Client: My target is a type II toxin-antitoxin system toxin of the RelE/ParE family, from Methanomicrobiaceae.

Target sequence: MTYSLLATKRFRKELSLLDDATKKRVKEALAGLIEDPFTSRPNVDIKQLKNMTPKKYRLRVGDYRIFFYIGNNEIKLLKIADRKTAYKR

Starting nanobody: QVQLQESGGGLVQPGGSLRLSCAASGSLSNFIQMGWYRQAPGKQRELVAAISSRGGTLYADSVKGRFTISRDNAKNTVYLQMNSLKPEDTAVYYCTAIARADLEQYWGQGTQVTVSS

Predicted structure:
């Protein structure tokens, strides 16, 4: 089972700003995420954010958080933030 | 530069079969996901099937049980086996891939599939 993946313009820009080692970790985590975006597991650390409409999720990769929505067979990647700024805006 | 080349389209009678091929310019490990979309005249492009680098698959409801996506890493090629074809399957079929390097979606030029009685 896989989910189709949609990366926003914002997400792609933020990804481009990461160092190469972090980019590699993010891309590997995303390869796992698209198989099952619901089950938190080793190397695919998922949490649903409370009190969000529509439901929003985050994938943790080291010091970074990737925020996404899950739609009908689709994952929409919204942004990447470090842990200092992840929950501000 | 990502290049995707489709082949295998054509004219077929209802109930017939076709196999589409999508040859990539490099290793399939360069992609987190590959797949097929189709577009009929006057309609929006729609997902048909996808396959992940780890072998997970996704099918549109309209093709489940009739179409099978697969890949051959040695040939850098993804296949769409289309069985029990219906006139409603008539469309241009586009190969697509999401590159691991930049998460951009790349497209082939398309191959015509026509199912006509």
């Amino acid at each position: 089972m896989t989910y189709s993946l949609l990366a926003t313009k914002r997400f792609r820009k933020e990804l481009s700003l990461l160092d190469d080692a972090t980019k590699k970790r993010v891309k590997e985590a995303l390869a796992g995420l698209i198989e099952d975006p619901f089950t938190s597991r080793p190397n695919v650390d998922i949490k649903q954010l409370k009190n969000m409409t529509p439901k929003k999720y985050r994938l943790r990769v080291g010091d970074y958080r990737i925020f996404f929505y899950i739609g009908n067979n689709e994952i929409k990647l919204l942004k990447i933030a470090d842990r200092k700024t992840a929950y501000k805006r | 530069q990502v290049q995707l080349q489709e082949s295998g389209g054509g004219l077929v009678q209802p109930g017939g079969s076709l196999r589409l091929s999508c040859a990539a310019s490099g290793s399939l490990s360069n992609f987190i996901q590959m797949g097929w979309y189709r577009q009929a005249p006057g309609k929006q492009r729609e997902l048909v099937a996808a396959i992940s680098s780890r072998g997970g698959t996704l099918y549109a409801d309209s093709v489940k049980g009739r179409f099978t996506i697969s890949r051959d890493n040695a040939k850098n090629t993804v296949y769409l086996q289309m069985n029990s074809l219906k006139p409603e399957d008539t469309a241009v079929y586009y190969c697509t891939a999401i590159a691991r390097a930049d998460l951009e979606q790349y497209w082939g030029q398309g191959t015509q599939v026509t199912v006509s009685s």

Where is the site?

Consultant: It centres on the target's N-terminal stretch, Met1 to Ala7, and the helical surfaces carrying Phe11 to Leu15 and Lys27 to Glu35. Numbering is sequential along each chain, with no antibody scheme. All structures and binding effects here come from computation rather than measurement.

Client: For the first trial, what does G56D do to binding strength?

Consultant: Predicted strength falls sharply. The binder's Gly56, in CDR2, grazes target Met1, Thr2 and Glu35. Aspartate may crowd that spot, and it brings a negative charge near Glu35.

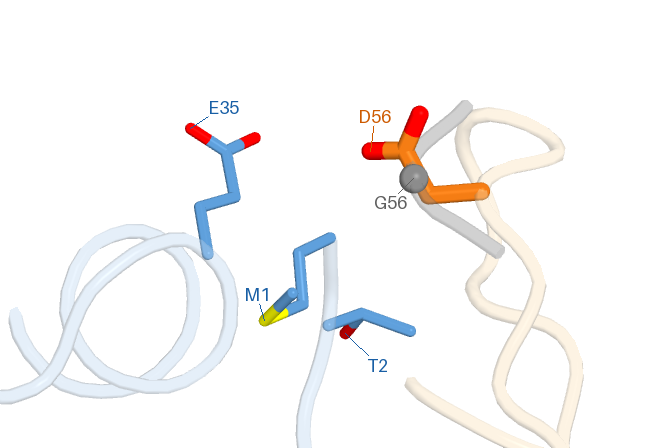
G56D beside target Met1, Thr2 and Glu35, with the old side chain gray, the new one orange and target residues blue. Dashes in these pictures mark polar contacts in a single prediction; the discussion ignores those that don't recur across predictions.

Client: Would ordering E104L give me a better binder?

Consultant: No, a worse one is predicted. Glu104 in CDR3 lies against target Arg12 and forms a salt bridge with it. Leucine cannot supply that charge pairing, which probably explains the loss.

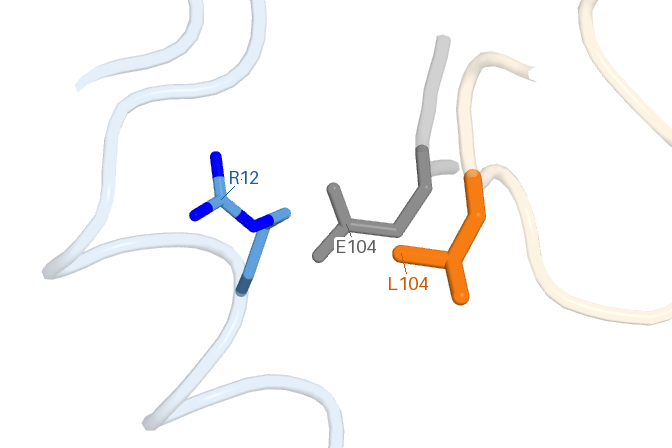
E104L beside target Arg12.

Client: Is Q33N/G56Q expected to keep, gain or lose binding?

Consultant: It is expected to lose a great deal. Gln33 in CDR1 hydrogen-bonds to target Thr2 and the backbone of Tyr3. The shorter asparagine may not reach them, while glutamine adds bulk at binder position 56. Either replacement could be responsible.

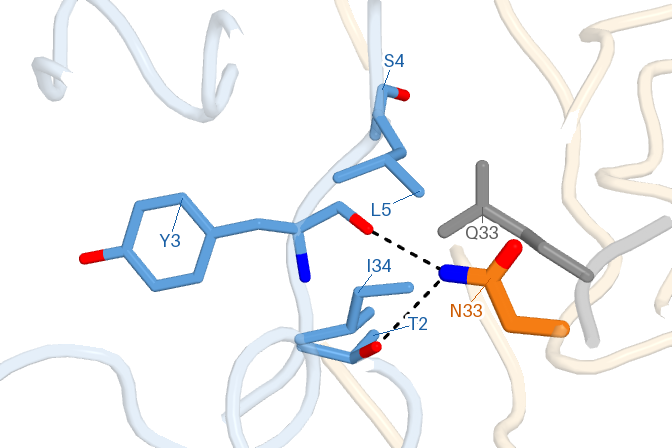
Q33N with target Thr2 to Leu5 and Ile34.

Client: Does L58T/A101P give the target a stronger partner than the running best?

Consultant: No, a weaker one, as modelled. Leu58 in CDR2 rests against target Thr2 and Asn73, and the backbone of Ala101 in CDR3 hydrogen-bonds to target Lys27. Threonine offers less nonpolar surface and proline restricts the backbone, but their effects cannot be separated.

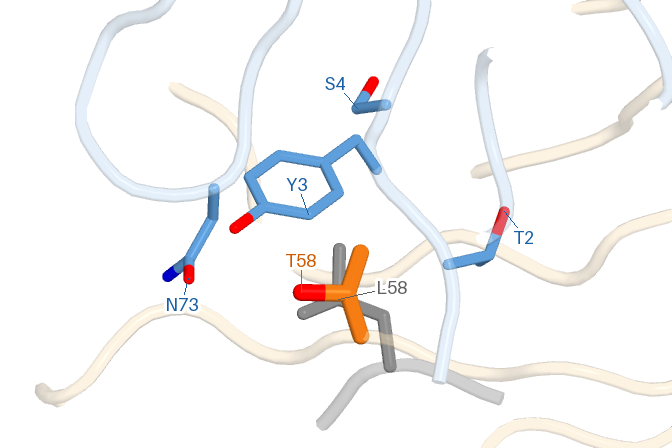
L58T with target Thr2, Tyr3, Ser4 and Asn73.

Client: What is the impact of G56N/D102S?

Consultant: Computed binding strength decreases greatly. Asp102 in CDR3 only brushes target Arg12, while asparagine puts a side chain where the binder's Gly56 has none. Crowding would fit the earlier trials, though serine may contribute.

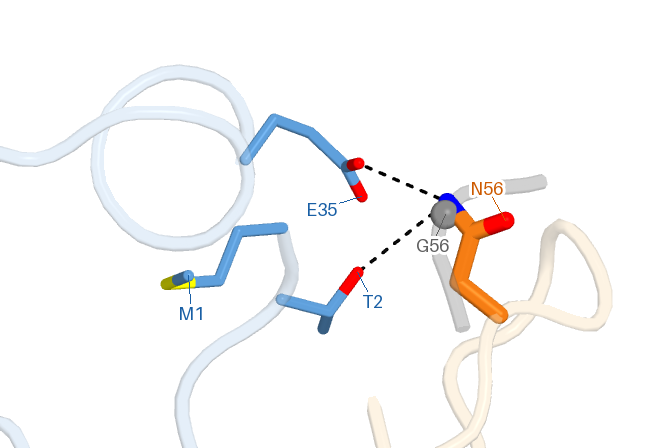
G56N near target Met1, Thr2 and Glu35.

Client: Would I32V be a better binder than I have now?

Consultant: No, it is predicted to be worse. Ile32 in CDR1 lightly touches target Leu5, Ala31 and Ile34. Valine is one carbon smaller and may fall short of this hydrophobic patch.

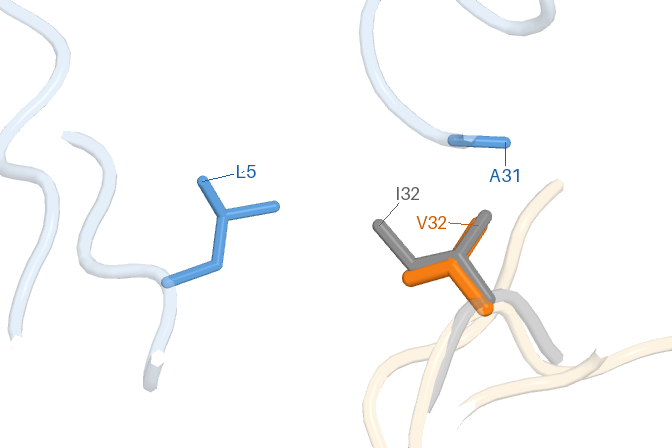
I32V near target Leu5 and Ala31.

Client: Should I expect S53I to keep, gain or lose binding?

Consultant: Expect a large gain, making it the running best. Position 53 in CDR2 only skims target Ala31 with either side chain, so its own contacts do not explain this. Elsewhere, binder Ile32 gains packing against target Leu30, binder Ser52 against Ile34 and binder Leu58 against Ser4, while binder Arg54 stops packing against Glu35. Isoleucine may help the loops settle more closely onto the site.

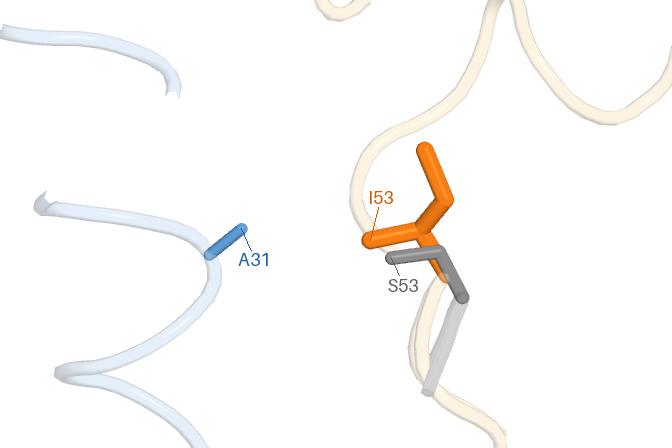
S53I beside target Ala31.

Client: With S53I carried forward, does L58I/E104I make a stronger partner?

Consultant: No, a far weaker one is predicted. Binder Leu58 now lies against target Thr2, Ser4 and Asn73, and isoleucine, which branches nearer the backbone, may fit them poorly. Binder Glu104 has only marginal contact with target Arg12 in the running best, but losing its charge could still matter.

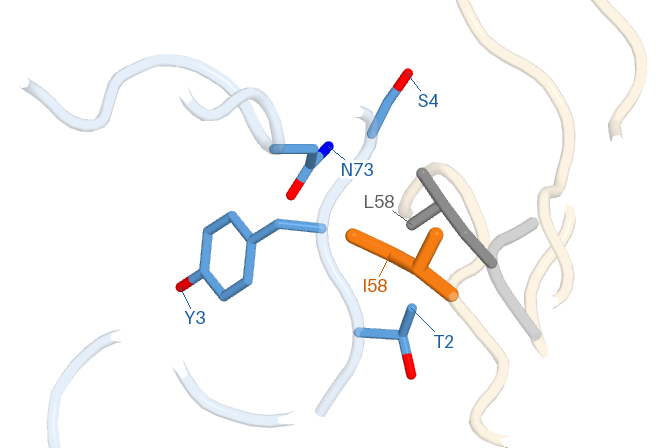
L58I with target Thr2, Tyr3, Ser4 and Asn73.

Client: How does G56R/A101S affect binding strength?

Consultant: It drops steeply in the prediction. Binder Ala101 bonds to target Lys27 through its backbone, which serine could in principle preserve. Arginine at binder position 56 could complement target Glu35, yet no reliable bound arrangement emerges. Its bulk is a plausible cause, though this trial does not isolate it.

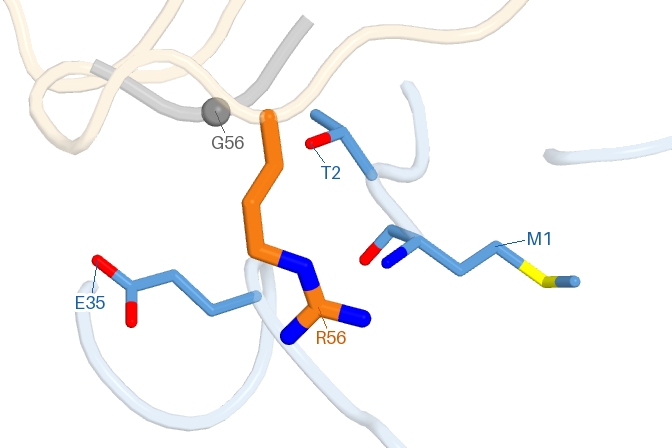
G56R near target Met1, Thr2 and Glu35.

Client: Would ordering G56K alone get me a better binder?

Consultant: No, a much worse one is expected. Lysine and aspartate each do badly as the sole replacement for binder Gly56, despite opposite charges. That suggests too little room beside target Met1, Thr2 and Glu35, or a backbone shape that only glycine adopts easily.

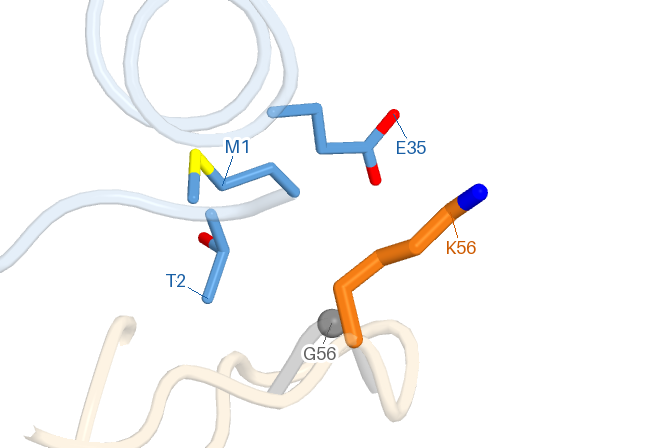
G56K near target Met1, Thr2 and Glu35.

Client: Is S52G/L103F likely to keep, gain or lose binding?

Consultant: A heavy loss is predicted. Ser52 in CDR2 sits against target Thr2 and Ile34 and hydrogen-bonds to Glu35; glycine loses the bond and most of that contact. In CDR3, Leu103 meets target Ala7, Phe11, Arg12 and Leu15. Phenylalanine keeps Phe11 and Leu15 but trades the others for Leu5, Leu30 and Leu77.

Binder Gln33 gains contact with target Ser4 but loses its bond to Thr2. Binder Ile32 also leaves target Ile34, and binder Arg54 loses a bond to the target's Glu28 backbone. The new aromatic packing apparently cannot offset these losses, whichever replacement causes them.

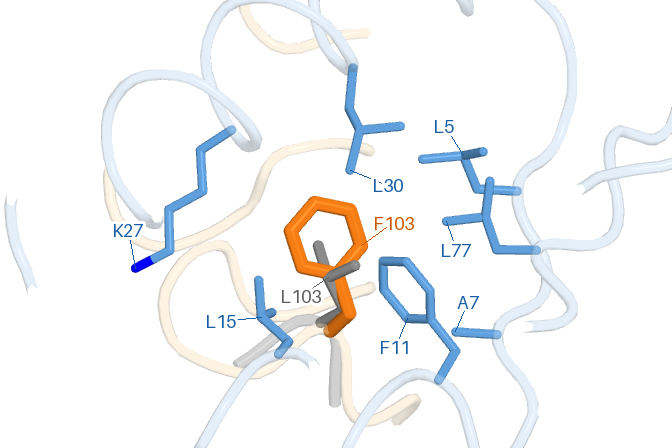
L103F among target Leu5, Phe11, Leu15, Leu30 and Leu77.

Client: Does L58I/D102E give the target a stronger partner?

Consultant: No, a much weaker one, as computed. Isoleucine again reshapes the binder side chain facing target Thr2, Ser4 and Asn73, while glutamate lengthens one that hardly reaches target Arg12. The recurrence of L58I casts suspicion on it without proving it responsible.

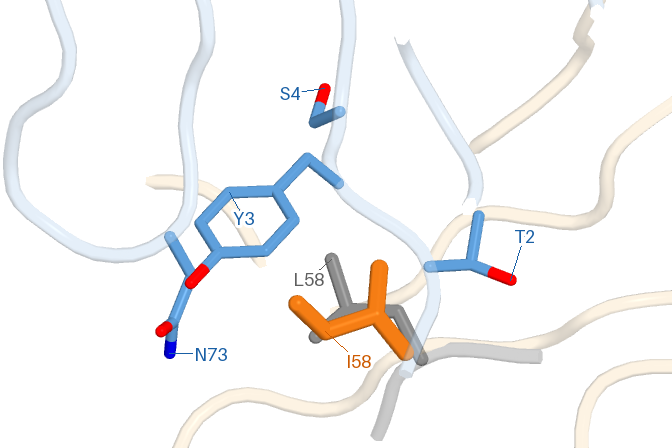
L58I beside target Thr2, Tyr3, Ser4 and Asn73.

Client: Identify the impact of L103V on binding strength.

Consultant: Predicted strength decreases sharply. Binder Leu103 reaches a largely hydrophobic patch formed by target Ala7, Phe11, Arg12 and Leu15. Valine is nonpolar too, but probably too short to fill it.

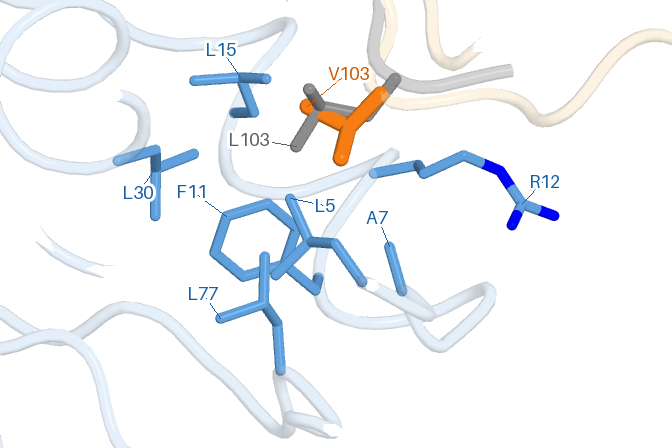
L103V among target Ala7, Phe11, Arg12, Leu15 and their neighbours.

Client: Would Q33Y be a better binder to order?

Consultant: No, it is modelled as far worse. In the running best, binder Gln33 hydrogen-bonds to target Thr2 and the backbone of Tyr3 and Leu5. Its amide can both donate and accept bonds along a strand, in a geometry that bulky tyrosine is unlikely to reproduce.

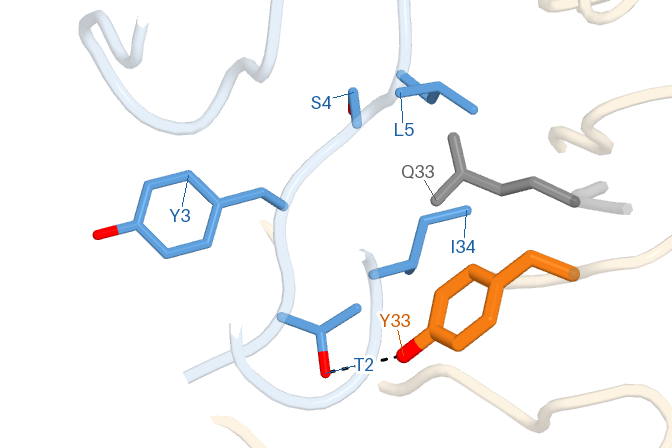
Q33Y with target Thr2 to Leu5 and Ile34.

Client: Is R100D expected to keep, gain or lose binding?

Consultant: It is expected to gain, and it joins S53I in the running best. Arg100 in CDR3 lies against target Lys27 and forms a salt bridge with Glu28. Aspartate keeps the Lys27 contact but gives up that bridge. The backbone bond from binder Ala101 to Lys27 also goes, while binder Gln33 gains packing against target Ser4. A negative charge may simply be a better neighbour for Lys27 than a positive one.

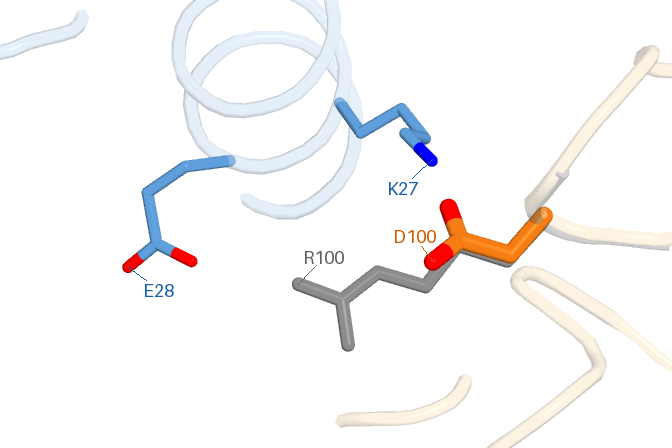
R100D beside target Lys27 and Glu28.

Client: Does S52T make a stronger partner than that running best?

Consultant: No, a far weaker one is predicted. Threonine retains the hydroxyl with which binder Ser52 can bond to target Glu35, but adds a methyl group. The space against target Thr2 and Ile34 may be too tight for it.

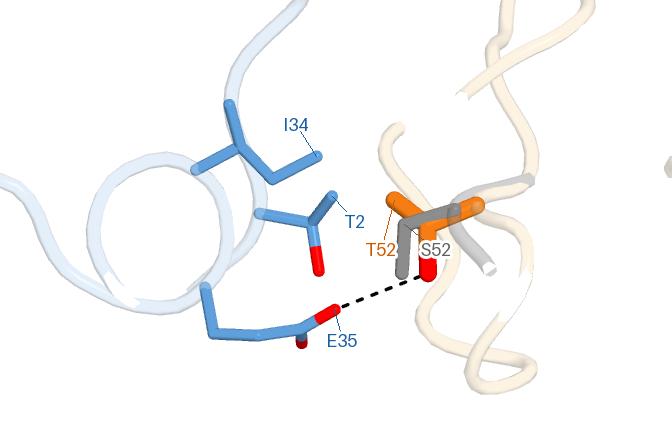
S52T with target Thr2, Ile34 and Glu35.

Client: What does A99S/D102N do to binding strength?

Consultant: Computed strength increases, and both CDR3 replacements are carried forward. Position 99 has no steady target contact before or after, and position 102 still only grazes target Arg12 and Leu15. The contacts do not explain the gain, and neither replacement can take the credit alone.

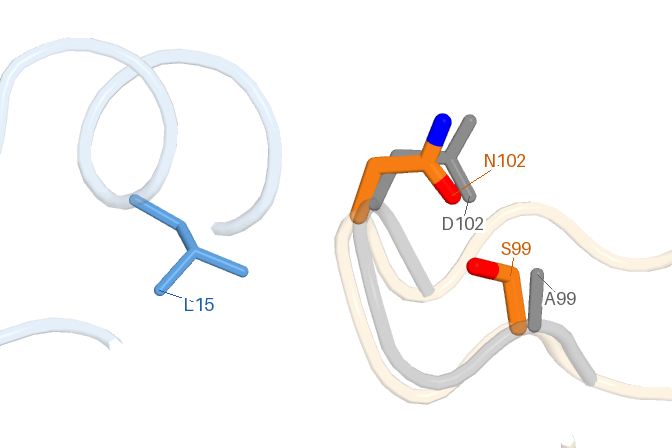
A99S and D102N with target Leu15.

Client: Would ordering L58I/Q105R improve on what I have now?

Consultant: No, a much worse binder is predicted. Gln105 in CDR3 scarcely touches target Leu6, whereas arginine hydrogen-bonds to Ser4 and the backbone of Leu5. However, binder Ile58 lacks leucine's contact with Ser4, and binder Gln33 loses its own bond to the Leu5 backbone. Arginine may compete for that strand, isoleucine may fit it less well, or both.

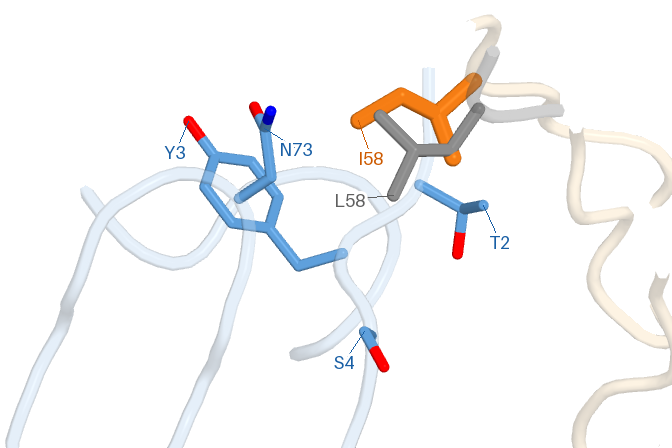
L58I near target Thr2, Tyr3, Ser4 and Asn73.

Client: Which design is best overall?

Consultant: The one carrying S53I/A99S/R100D/D102N. It is predicted to bind far better than the starting design, and its interface is modelled with confidence.

Its sequence: QVQLQESGGGLVQPGGSLRLSCAASGSLSNFIQMGWYRQAPGKQRELVAAISIRGGTLYADSVKGRFTISRDNAKNTVYLQMNSLKPEDTAVYYCTAISDANLEQYWGQGTQVTVSS

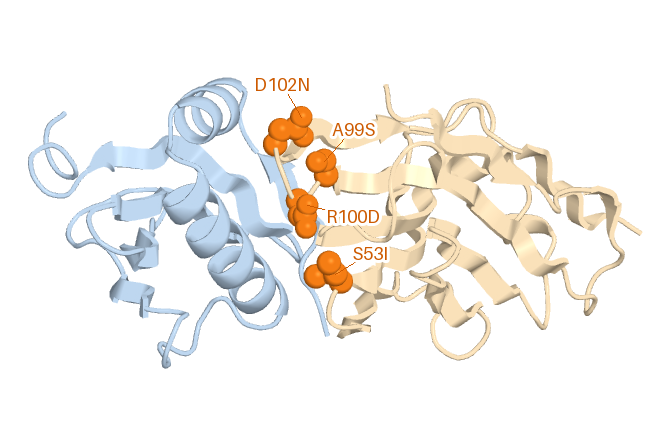
The whole final complex, with the target pale blue, the binder pale orange and side chains that differ from the start as orange spheres.

Client: So what does this target want from a binder?

Consultant: The predictions favor a close fit along its N-terminal stretch. There the binder's Gln33 supplies an amide for hydrogen bonds, Thr57 pairs backbone to backbone with target Thr2, Leu58 covers target Thr2, Ser4 and Asn73, and Ile98 meets target Leu5.

Against the helices, they favor nonpolar side chains with enough reach: binder Ile32 at target Leu30, Ala31 and Ile34, and binder Leu103 at target Phe11 and Leu15. Near target Glu35 they favor the small binder residues Ser52 and Gly56, which both hydrogen-bond to it in the final model, glycine through its backbone. In that model binder Asp100 forms a salt bridge with target Lys27, and binder Arg54 bonds to the target's Glu28 backbone. The binder's Ile53 and the Ser99/Asn102 pair are favored too, despite little direct contact.

On the binder, they argue against adding a side chain at 56, enlarging 33 or 52, shortening 32 or 103, and making Glu104 nonpolar. Replacing Leu58 also looks risky, although every such trial includes a second replacement.